# Editing a minibinder against a cupin domain-containing protein

The target is a cupin domain-containing protein from Actinomycetes.

Target sequence: MHHRPIVLHQDDIAPESWDDPVRGTLSFRTLLGGAATPTGQFTAGVADLPPGGWLGAHAHDQAEVYFVLEGELLLRLDDTDHRLRAGSTVFLPGGATHGVTNTGDAVARVFYVLAAGSFEEVGYRFGT

Starting binder sequence: NKIKDIADQILDTVEQLKKESQPFRIIALVYRLRALVKKAKKDKDVRKDKLKKAKKAVKELKKQYPENAEIFQEIIDLLDEAIQ

In silico complex, binder last:
């Protein structure tokens, strides 16, 4: 199966949000690997965490990369905390438990890439 | 869309902290509380009676979570500024 090249702007994709005690408080846009942007190889997007926003501790089988676009974040990766700032790059092996908290006074933004052909196939396991 | 005003969000966050036991969740709630109190400082219409209630609860949270005492003290100081 051959996938077509995709060129888009993030404004072309409506944001989704989570706001609950398990998943956290953030918004995100699945730019590639959504229904309108099939790739079969990678799922990629941008997450926005408002001040006090957070993504709850979770794991999934797919490896992931974060690149911090702006702001300050605390990443808990397994049992170790890492402070992140613009330009910080993270490799998350498959199965690693991770969560992030915006520790700054401005919106924090993260570009993420999952080694998954679509967003729907990612099995997020929260709370562990 | 605003679901609740800032003072109510502060009180809700305090109530969640009273019951929380997971260290990462506590950290997330503490930073949320700090962000909300900073917003409350800029809100001329904020219910100061609710902020005073929150301050009493945060003083107890500081005792409950001694390893987070420094950030709870920062939040108490911010609440004092917002109440002024």
């Amino acid at each position: 199966m051959h996938h077509r090249p995709i060129v888009l702007h993030q404004d072309d994709i409506a944001p989704e949000s989570w706001d609950d005690p398990v998943r956290g408080t953030l918004s995100f846009r699945t730019l590639l690997g959504g229904a309108a942007t099939p790739t079969g190889q990678f799922t990629a997007g941008v997450a926005d965490l408002p001040p006090g926003g957070w993504l709850g501790a979770h794991a999934h089988d797919q490896a992931e990369v974060y690149f911090v676009l702006e702001g300050e974040l605390l990443l808990r990766l397994d049992d170790t905390d890492h402070r992140l700032r613009a330009g910080s790059t993270v490799f998350l092996p498959g199965g690693a438990t991770h969560g992030v908290t915006n520790t700054g006074d401005a919106v924090a933004r993260v570009f993420y890439v999952l080694a998954a052909g679509s967003f729907e196939e990612v099995g997020y396991r929260f709370g562990t | 869309n605003k679901i609740k005003d800032i003072a109510d969000q502060i009180l809700d966050t305090v109530e969640q902290l009273k019951k929380e036991s997971q260290p990462f969740r506590i950290i997330a709630l503490v930073y949320r509380l700090r962000a909300l109190v900073k917003k409350a400082k800029k809100d001329k219409d904020v219910r100061k009676d609710k902020l005073k209630k929150a301050k009493k609860a945060v003083k107890e949270l500081k005792k409950q979570y001694p390893e987070n005492a420094e950030i709870f003290q920062e939040i108490i100081d911010l609440l004092d500024e917002a109440i002024q």

All structures and effects on binding here are computational predictions, not measurements.

## Candidate 1: Phe24Leu + Tyr31Gln

In the binder's second helix, Phe24 rests against target Arg76, Gly99 and Val100, and Tyr31 against target Thr101 and Thr103. Replacing both rings gives a candidate that ranks worse than the starting sequence. No reliable binding pose emerges. Lost packing surface is a plausible cause, though either edit could be responsible.

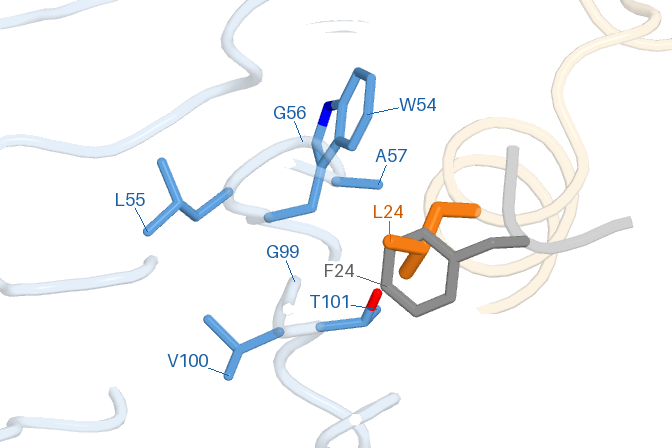
Phe24Leu near target Gly99, Val100 and Thr101, with the old side chain gray, the new one orange and target residues blue. Only one of the repeated predictions is pictured each time, with dashes for its possible hydrogen bonds; the text counts only contacts that most of the models share.

## Candidate 2: Arg25Gln + Ile27Leu

Binder Arg25 lies against target Pro21 and Trp54 and hydrogen-bonds to the Pro21 backbone, while Ile27 touches target Leu74. The pair of edits is expected to enhance affinity greatly, and this candidate becomes the parent sequence for further edits.

Gln25 keeps the hydrogen bond and the Trp54 contact, and Leu27 still meets Leu74. Binder Phe24 gains target Gly56, Ala57 and Thr101, although Tyr31 and Lys38 lose some packing. A shorter, neutral side chain at 25 and different branching at 27 may let the helix seat better.

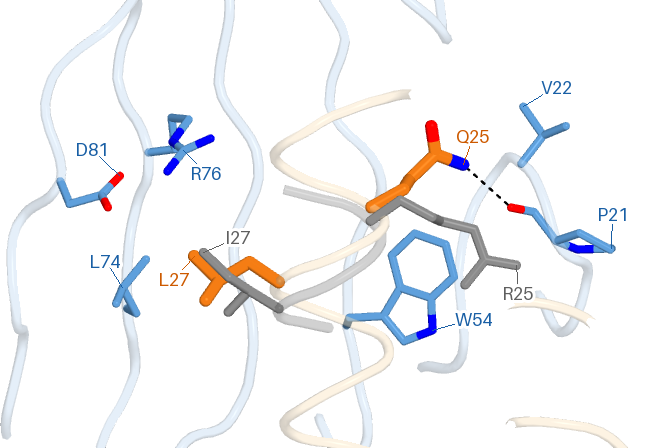
Arg25Gln + Ile27Leu with target Pro21, Trp54 and Leu74.

## Candidate 3: Phe24Tyr + Tyr31Trp + Arg32Ala

Binder Phe24 sits among target Gly56, Ala57, Arg76 and Gly99 to Thr101; Tyr31 touches target Thr103, and Arg32 target Gly52. The candidate is predicted to bind more weakly. Yet Tyr24 adds hydrogen bonds to Thr101 and the backbones of target Leu55 and Val100, and Trp31 reaches Thr101. Binder Arg34 trades its bond to the Thr103 backbone for a salt bridge with target Asp105. Bulkier rings or the loss of Arg32 may outweigh the new bonds.

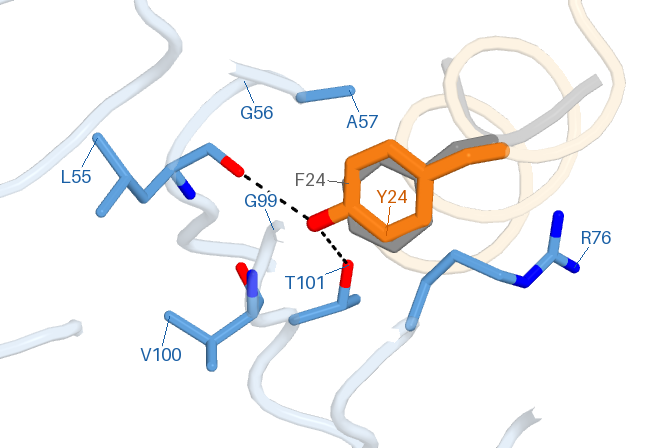
Phe24Tyr with target Leu55, Val100 and Thr101.

## Candidate 4: Val14Ile + Phe72Leu

Val14 and Phe72, in the binder's first and fourth helices, make no lasting contact with the target. The edits are predicted to be neutral and are not kept. Both replacements stay hydrophobic and off the interface, which probably explains the tolerance.

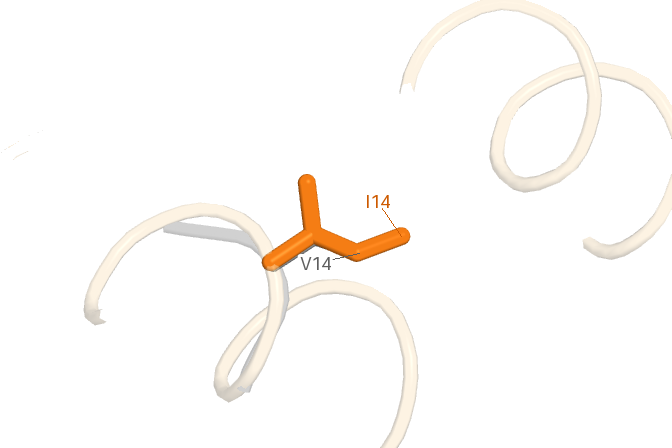
Val14Ile, with no target residue near enough to draw.

## Candidate 5: Gln22Asn + Ala28Gly

Binder Gln22, in the loop before the second helix, has no stable target partner, whereas Ala28 presses against target Trp54. The modelled interface deteriorates sharply. Gly28 only grazes target Gly52, Trp54 and Thr101, and binder Phe24 loses Thr101. Removing the methyl group may cost packing in this sequence context, but the shortened loop side chain could equally be responsible.

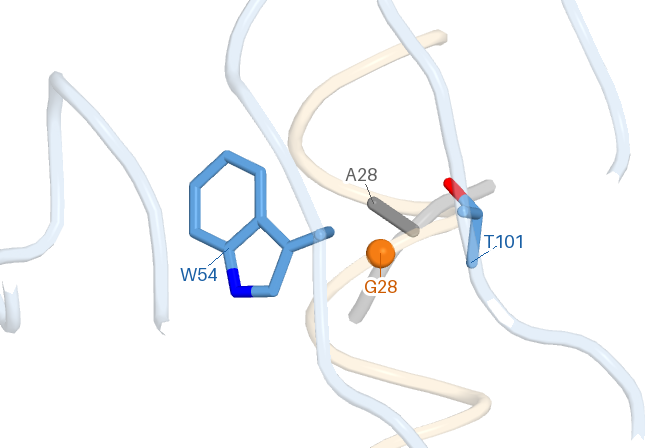
Ala28Gly with target Trp54 and Thr101.

## Candidate 6: Leu27Tyr + Ala28Met + Ala35Val

Binder Leu27, Ala28 and Ala35 touch target Leu74, Trp54 and Pro51, respectively. Enlarging all three is expected to reduce affinity greatly. The binder can no longer be placed with confidence, perhaps because this helix face lies too close to the target to take the added bulk.

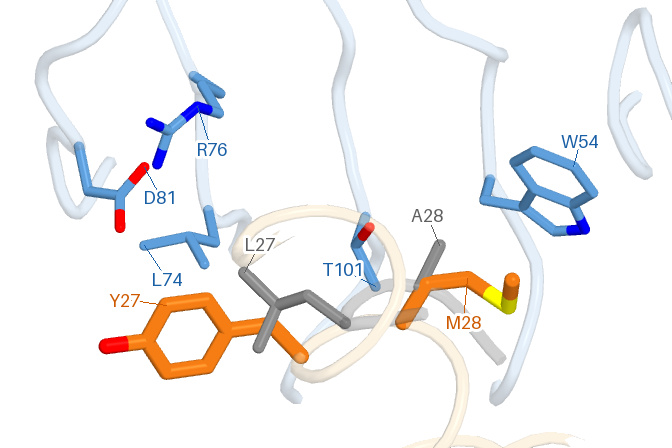
Leu27Tyr + Ala28Met with target Trp54, Leu74 and Thr101.

## Candidate 7: Phe24Gln + Ala28Gly + Glu67Asp

Binder Phe24 contacts target Gly56, Ala57, Arg76 and Gly99 to Thr101. Ala28 meets target Trp54, and the binder's loop residue Glu67 has no steady partner. The candidate ranks better and becomes the parent sequence.

Gln24 retains much of the ring's packing and hydrogen-bonds to Thr101 and the backbones of target Leu55 and Val100. Binder Gln25 gains bonds to the backbones of target Val22 and Ala57, and Leu27 reaches Thr101. Gly28 makes only glancing contacts, and packing against target Pro51 and Gly52 is lost. An amide, which both donates and accepts hydrogen bonds, seems suited to this exposed backbone, although no edit is tested alone.

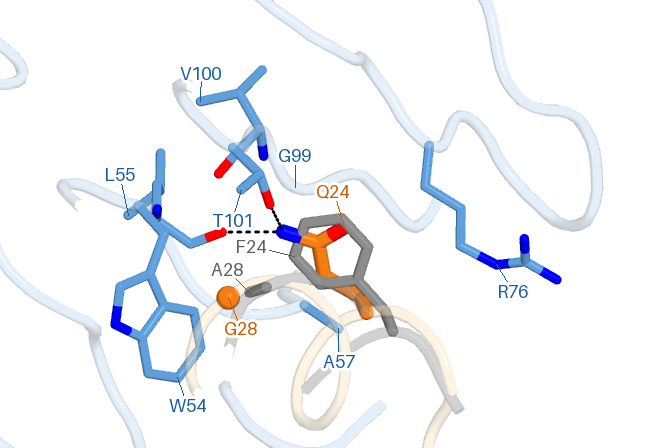
Phe24Gln + Ala28Gly with target Trp54, Leu55, Val100 and Thr101.

## Candidate 8: Asn1Gln + Lys44Pro

Asn1 and Lys44 lie in binder loops and do not engage the target. Predicted affinity is essentially unchanged, so the parent sequence stays. Neither new residue finds a target partner, and the loop apparently tolerates proline's restricted backbone.

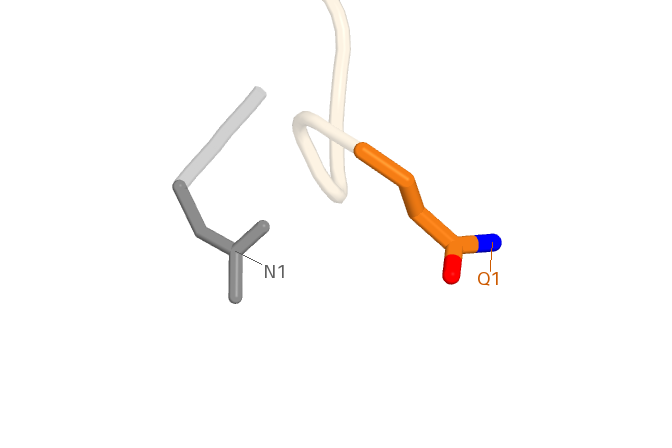
Asn1Gln, with no target residue in drawing range.

## Candidate 9: Gln16Ile + Gly28Ile

Gln16, in the binder's first helix, touches target Pro21, while Gly28 skims target Gly52, Trp54 and Thr101. These edits are predicted to be strongly deleterious, leaving no dependable pose. A branched side chain at 28 may crowd Trp54, as methionine may have done, but a contribution from Ile16 cannot be excluded.

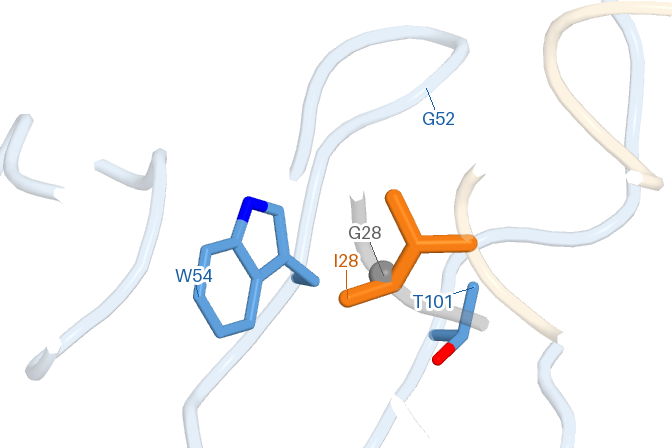
Gly28Ile with target Gly52, Trp54 and Thr101.

## Candidate 10: Leu27Asp + Arg32Asp

Binder Leu27 lies against target Leu74 and Thr101. In the present parent sequence, Arg32 forms a salt bridge with target Asp19 and a hydrogen bond with target Thr25. With aspartate at both positions, the candidate ranks far worse and has no convincing pose. Both edits look unfavorable: one puts a charge against a hydrophobic side chain, and the other could repel Asp19.

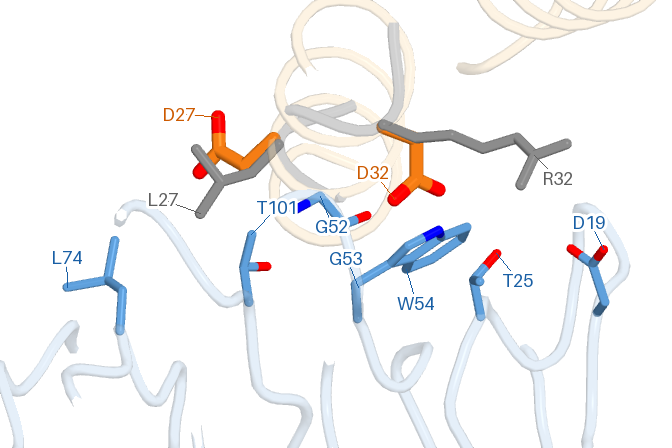
Leu27Asp + Arg32Asp with target Asp19, Thr25 and Leu74.

## Candidate 11: Val14Ile + Glu20Ala + Ser21Glu

Binder Val14 and the loop residues Glu20 and Ser21 lack persistent target contacts. The candidate ranks about level with the parent sequence and is set aside. The new residues also stay unengaged. Contacts shift around binder Gln24, Gln16 leaves target Pro21 and Ala35 regains target Pro51, with no apparent net effect.

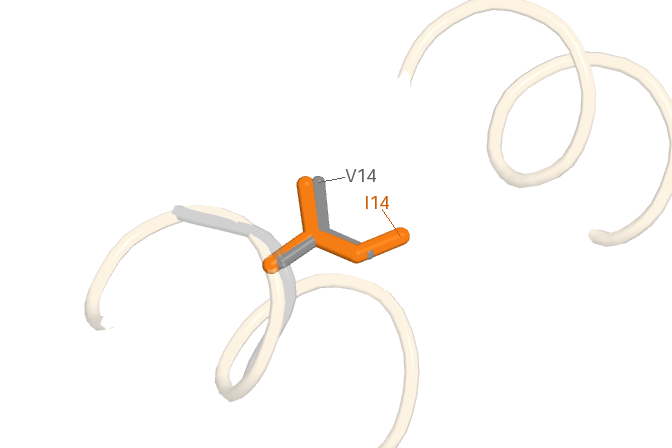
Val14Ile, with no target residue close enough to show.

## Candidate 12: Leu29Ser + Tyr31Gln

Binder Leu29 leans on target Trp54, and Tyr31 spans target Thr101 and Thr103. Much weaker binding is predicted after the edits. Ser29 loses the tryptophan, and Gln31 keeps only Thr103. The smaller polar side chains probably cannot replace the broad packing surfaces of leucine and tyrosine.

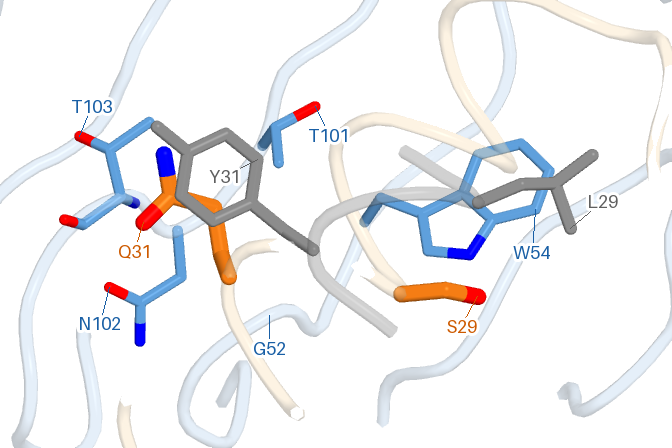
Leu29Ser + Tyr31Gln with target Trp54, Thr101 and Thr103.

## Candidate 13: Arg32Lys + Arg34Gln

Binder Arg32 pairs with target Asp19 and Thr25, while Arg34 hydrogen-bonds to the backbone of target Thr103. The modelled interface deteriorates. Lys32 merely brushes target Pro51 and Gly52, and Gln34 has no steady partner. Lysine keeps the charge but not the contacts, suggesting that arginine's reach and hydrogen-bonding geometry matter.

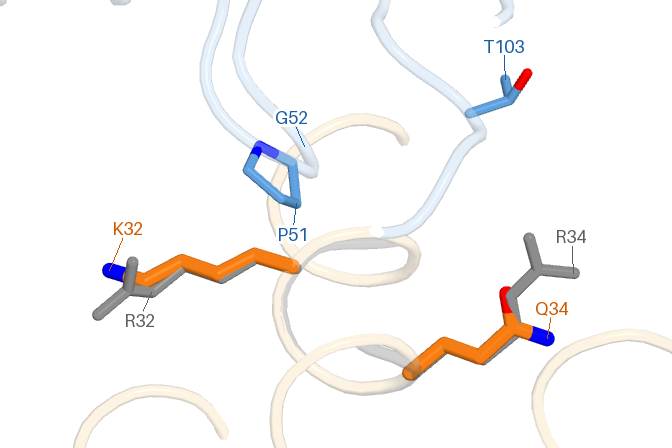
Arg32Lys + Arg34Gln with target Pro51, Gly52 and Thr103.

## Candidate 14: Tyr31Ser + Arg34Lys

Binder Tyr31 covers target Thr101 and Thr103, beside the bond from Arg34 to the Thr103 backbone. A large reduction in affinity is expected, and no trustworthy pose is found. Serine removes the ring and lysine the guanidinium group, so together they may loosen the hold on this stretch of the target.

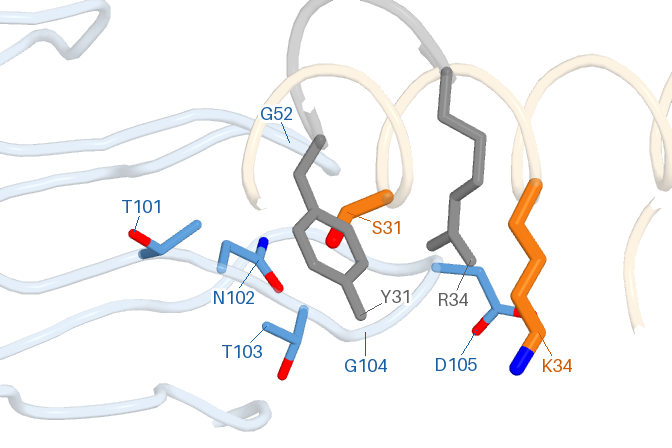
Tyr31Ser + Arg34Lys with target Thr101, Thr103 and Asp105.

## Candidate 15: Gln25Arg + Arg32Pro + Ala35Val

Binder Gln25 bonds to the backbones of target Pro21, Val22 and Ala57 and touches Trp54. Arg32 engages target Asp19 and Thr25, and Ala35 grazes target Pro51 and Gly52. The combination is predicted to be highly deleterious, and its pose is uncertain. Proline cannot form the salt bridge and may distort the helix, while arginine may fit poorly in glutamine's place.

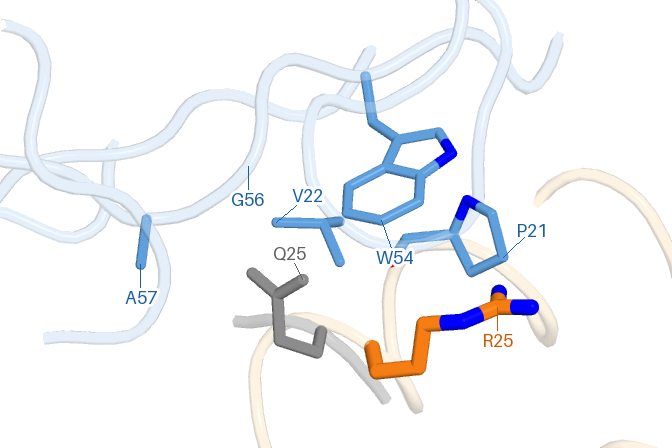
Gln25Arg with target Pro21, Val22, Trp54 and Ala57.

## Candidate 16: Gln22Asp + Gln64Glu

Binder Gln22 lightly touches target Gly127 and Thr128; Gln64, in the binder's third helix, has no regular partner. The candidate ranks worse. Neither acid holds a target contact. Shifts elsewhere resemble those in the neutral candidate 11, so the contacts do not clearly explain the result.

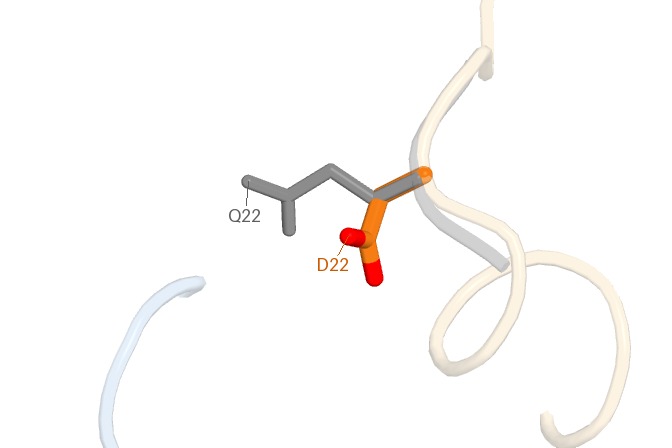
Gln22Asp, with no target residue near enough to appear.

## Candidate 17: Lys4Glu + Gln24Phe + Gln25Arg

Binder Lys4 is off the interface. Gln24 hydrogen-bonds to target Leu55, Val100 and Thr101, and Gln25 to target Pro21, Val22 and Ala57. This candidate is predicted to bind far more weakly. Phe24 and Arg25 still touch the target but form none of those bonds, and binder Leu27 and Leu29 lose target Leu74 and Trp54, respectively. The glutamines may therefore also position the helix for its hydrophobic contacts.

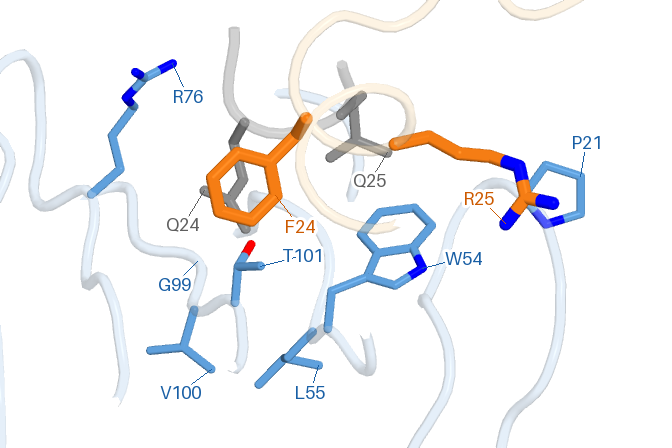
Gln24Phe + Gln25Arg with target Pro21, Trp54 and Val100.

## Candidate 18: Gln16Leu + Ser21Glu

Binder Gln16 rests on target Pro21, while binder Ser21 has no lasting contact. The edits are predicted to be beneficial, and both enter the parent sequence. Leu16 keeps the proline contact, and Glu21 remains unengaged. Leucine may better match proline's nonpolar ring. Ser21Glu also appears in the neutral candidate 11, which points toward Leu16 without isolating its effect.

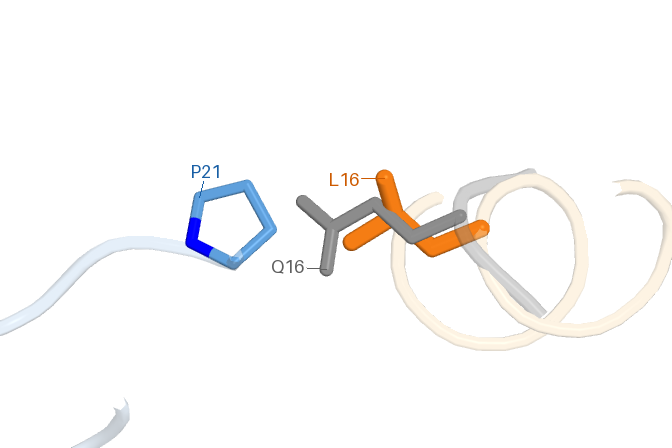
Gln16Leu with target Pro21.

## Candidate 19: Gln24Phe + Ile71Leu

Binder Gln24 bonds to target Thr101 and the Leu55 and Val100 backbones; Ile71, in the binder's fourth helix, is off the interface. The modelled interface deteriorates markedly. Phe24 fills much the same site without the hydrogen bonds. Binder Gln22 and Gln25 lose their bonds to the backbones of target Thr128 and Pro21, and binder Pro23 leaves target Arg76. Because Leu71 makes no steady target contact, losing the amide is the likelier cause.

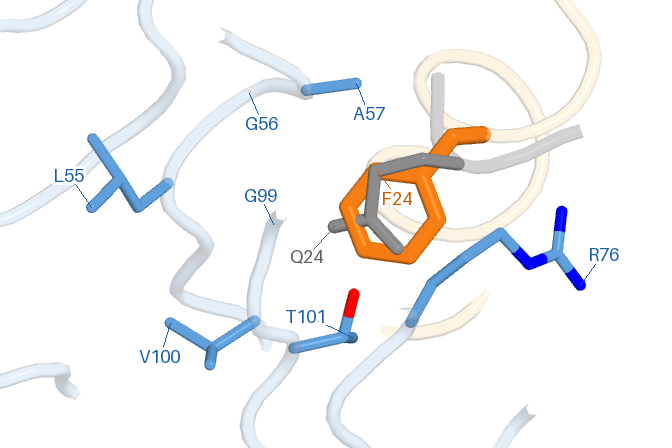
Gln24Phe with target Leu55, Arg76, Val100 and Thr101.

## The resulting design

Candidate 18 is the best overall and ranks far better than the start. It carries Gln16Leu + Ser21Glu + Phe24Gln + Arg25Gln + Ile27Leu + Ala28Gly + Glu67Asp.

Final binder sequence: NKIKDIADQILDTVELLKKEEQPQQILGLVYRLRALVKKAKKDKDVRKDKLKKAKKAVKELKKQYPDNAEIFQEIIDLLDEAIQ

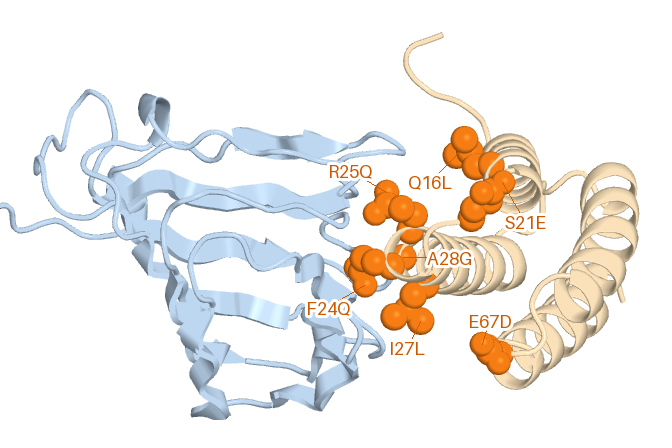
The final complex, with the target pale blue, the binder pale orange and side chains that differ from the start as orange spheres.

## What this target wants from a binder

The predictions favor an interface carried by the binder's second helix, with glutamines at 24 and 25 hydrogen-bonding to exposed target backbone. Fit probably matters too, since Tyr24 bonds to the same partners as Gln24 in a candidate that ranks worse.

Around this polar center, they favor nonpolar packing: Leu27 on target Leu74, Leu29 on target Trp54, Leu16 on target Pro21, and the Tyr31 ring across target Thr101 and Thr103. Binder position 28 appears to need a small residue, alanine or, alongside Gln24, glycine. Farther along the helix, positive side chains meet the target's acids, with Arg32 reaching Asp19, and Arg34 and Lys38 reaching Asp105.

The predictions disfavor bulk at 28, aspartate at 27 and 32, proline or lysine at 32, smaller polar residues at 29 and 31, and shortening Gln22. Each of these preferences is inferred from edits made in combination.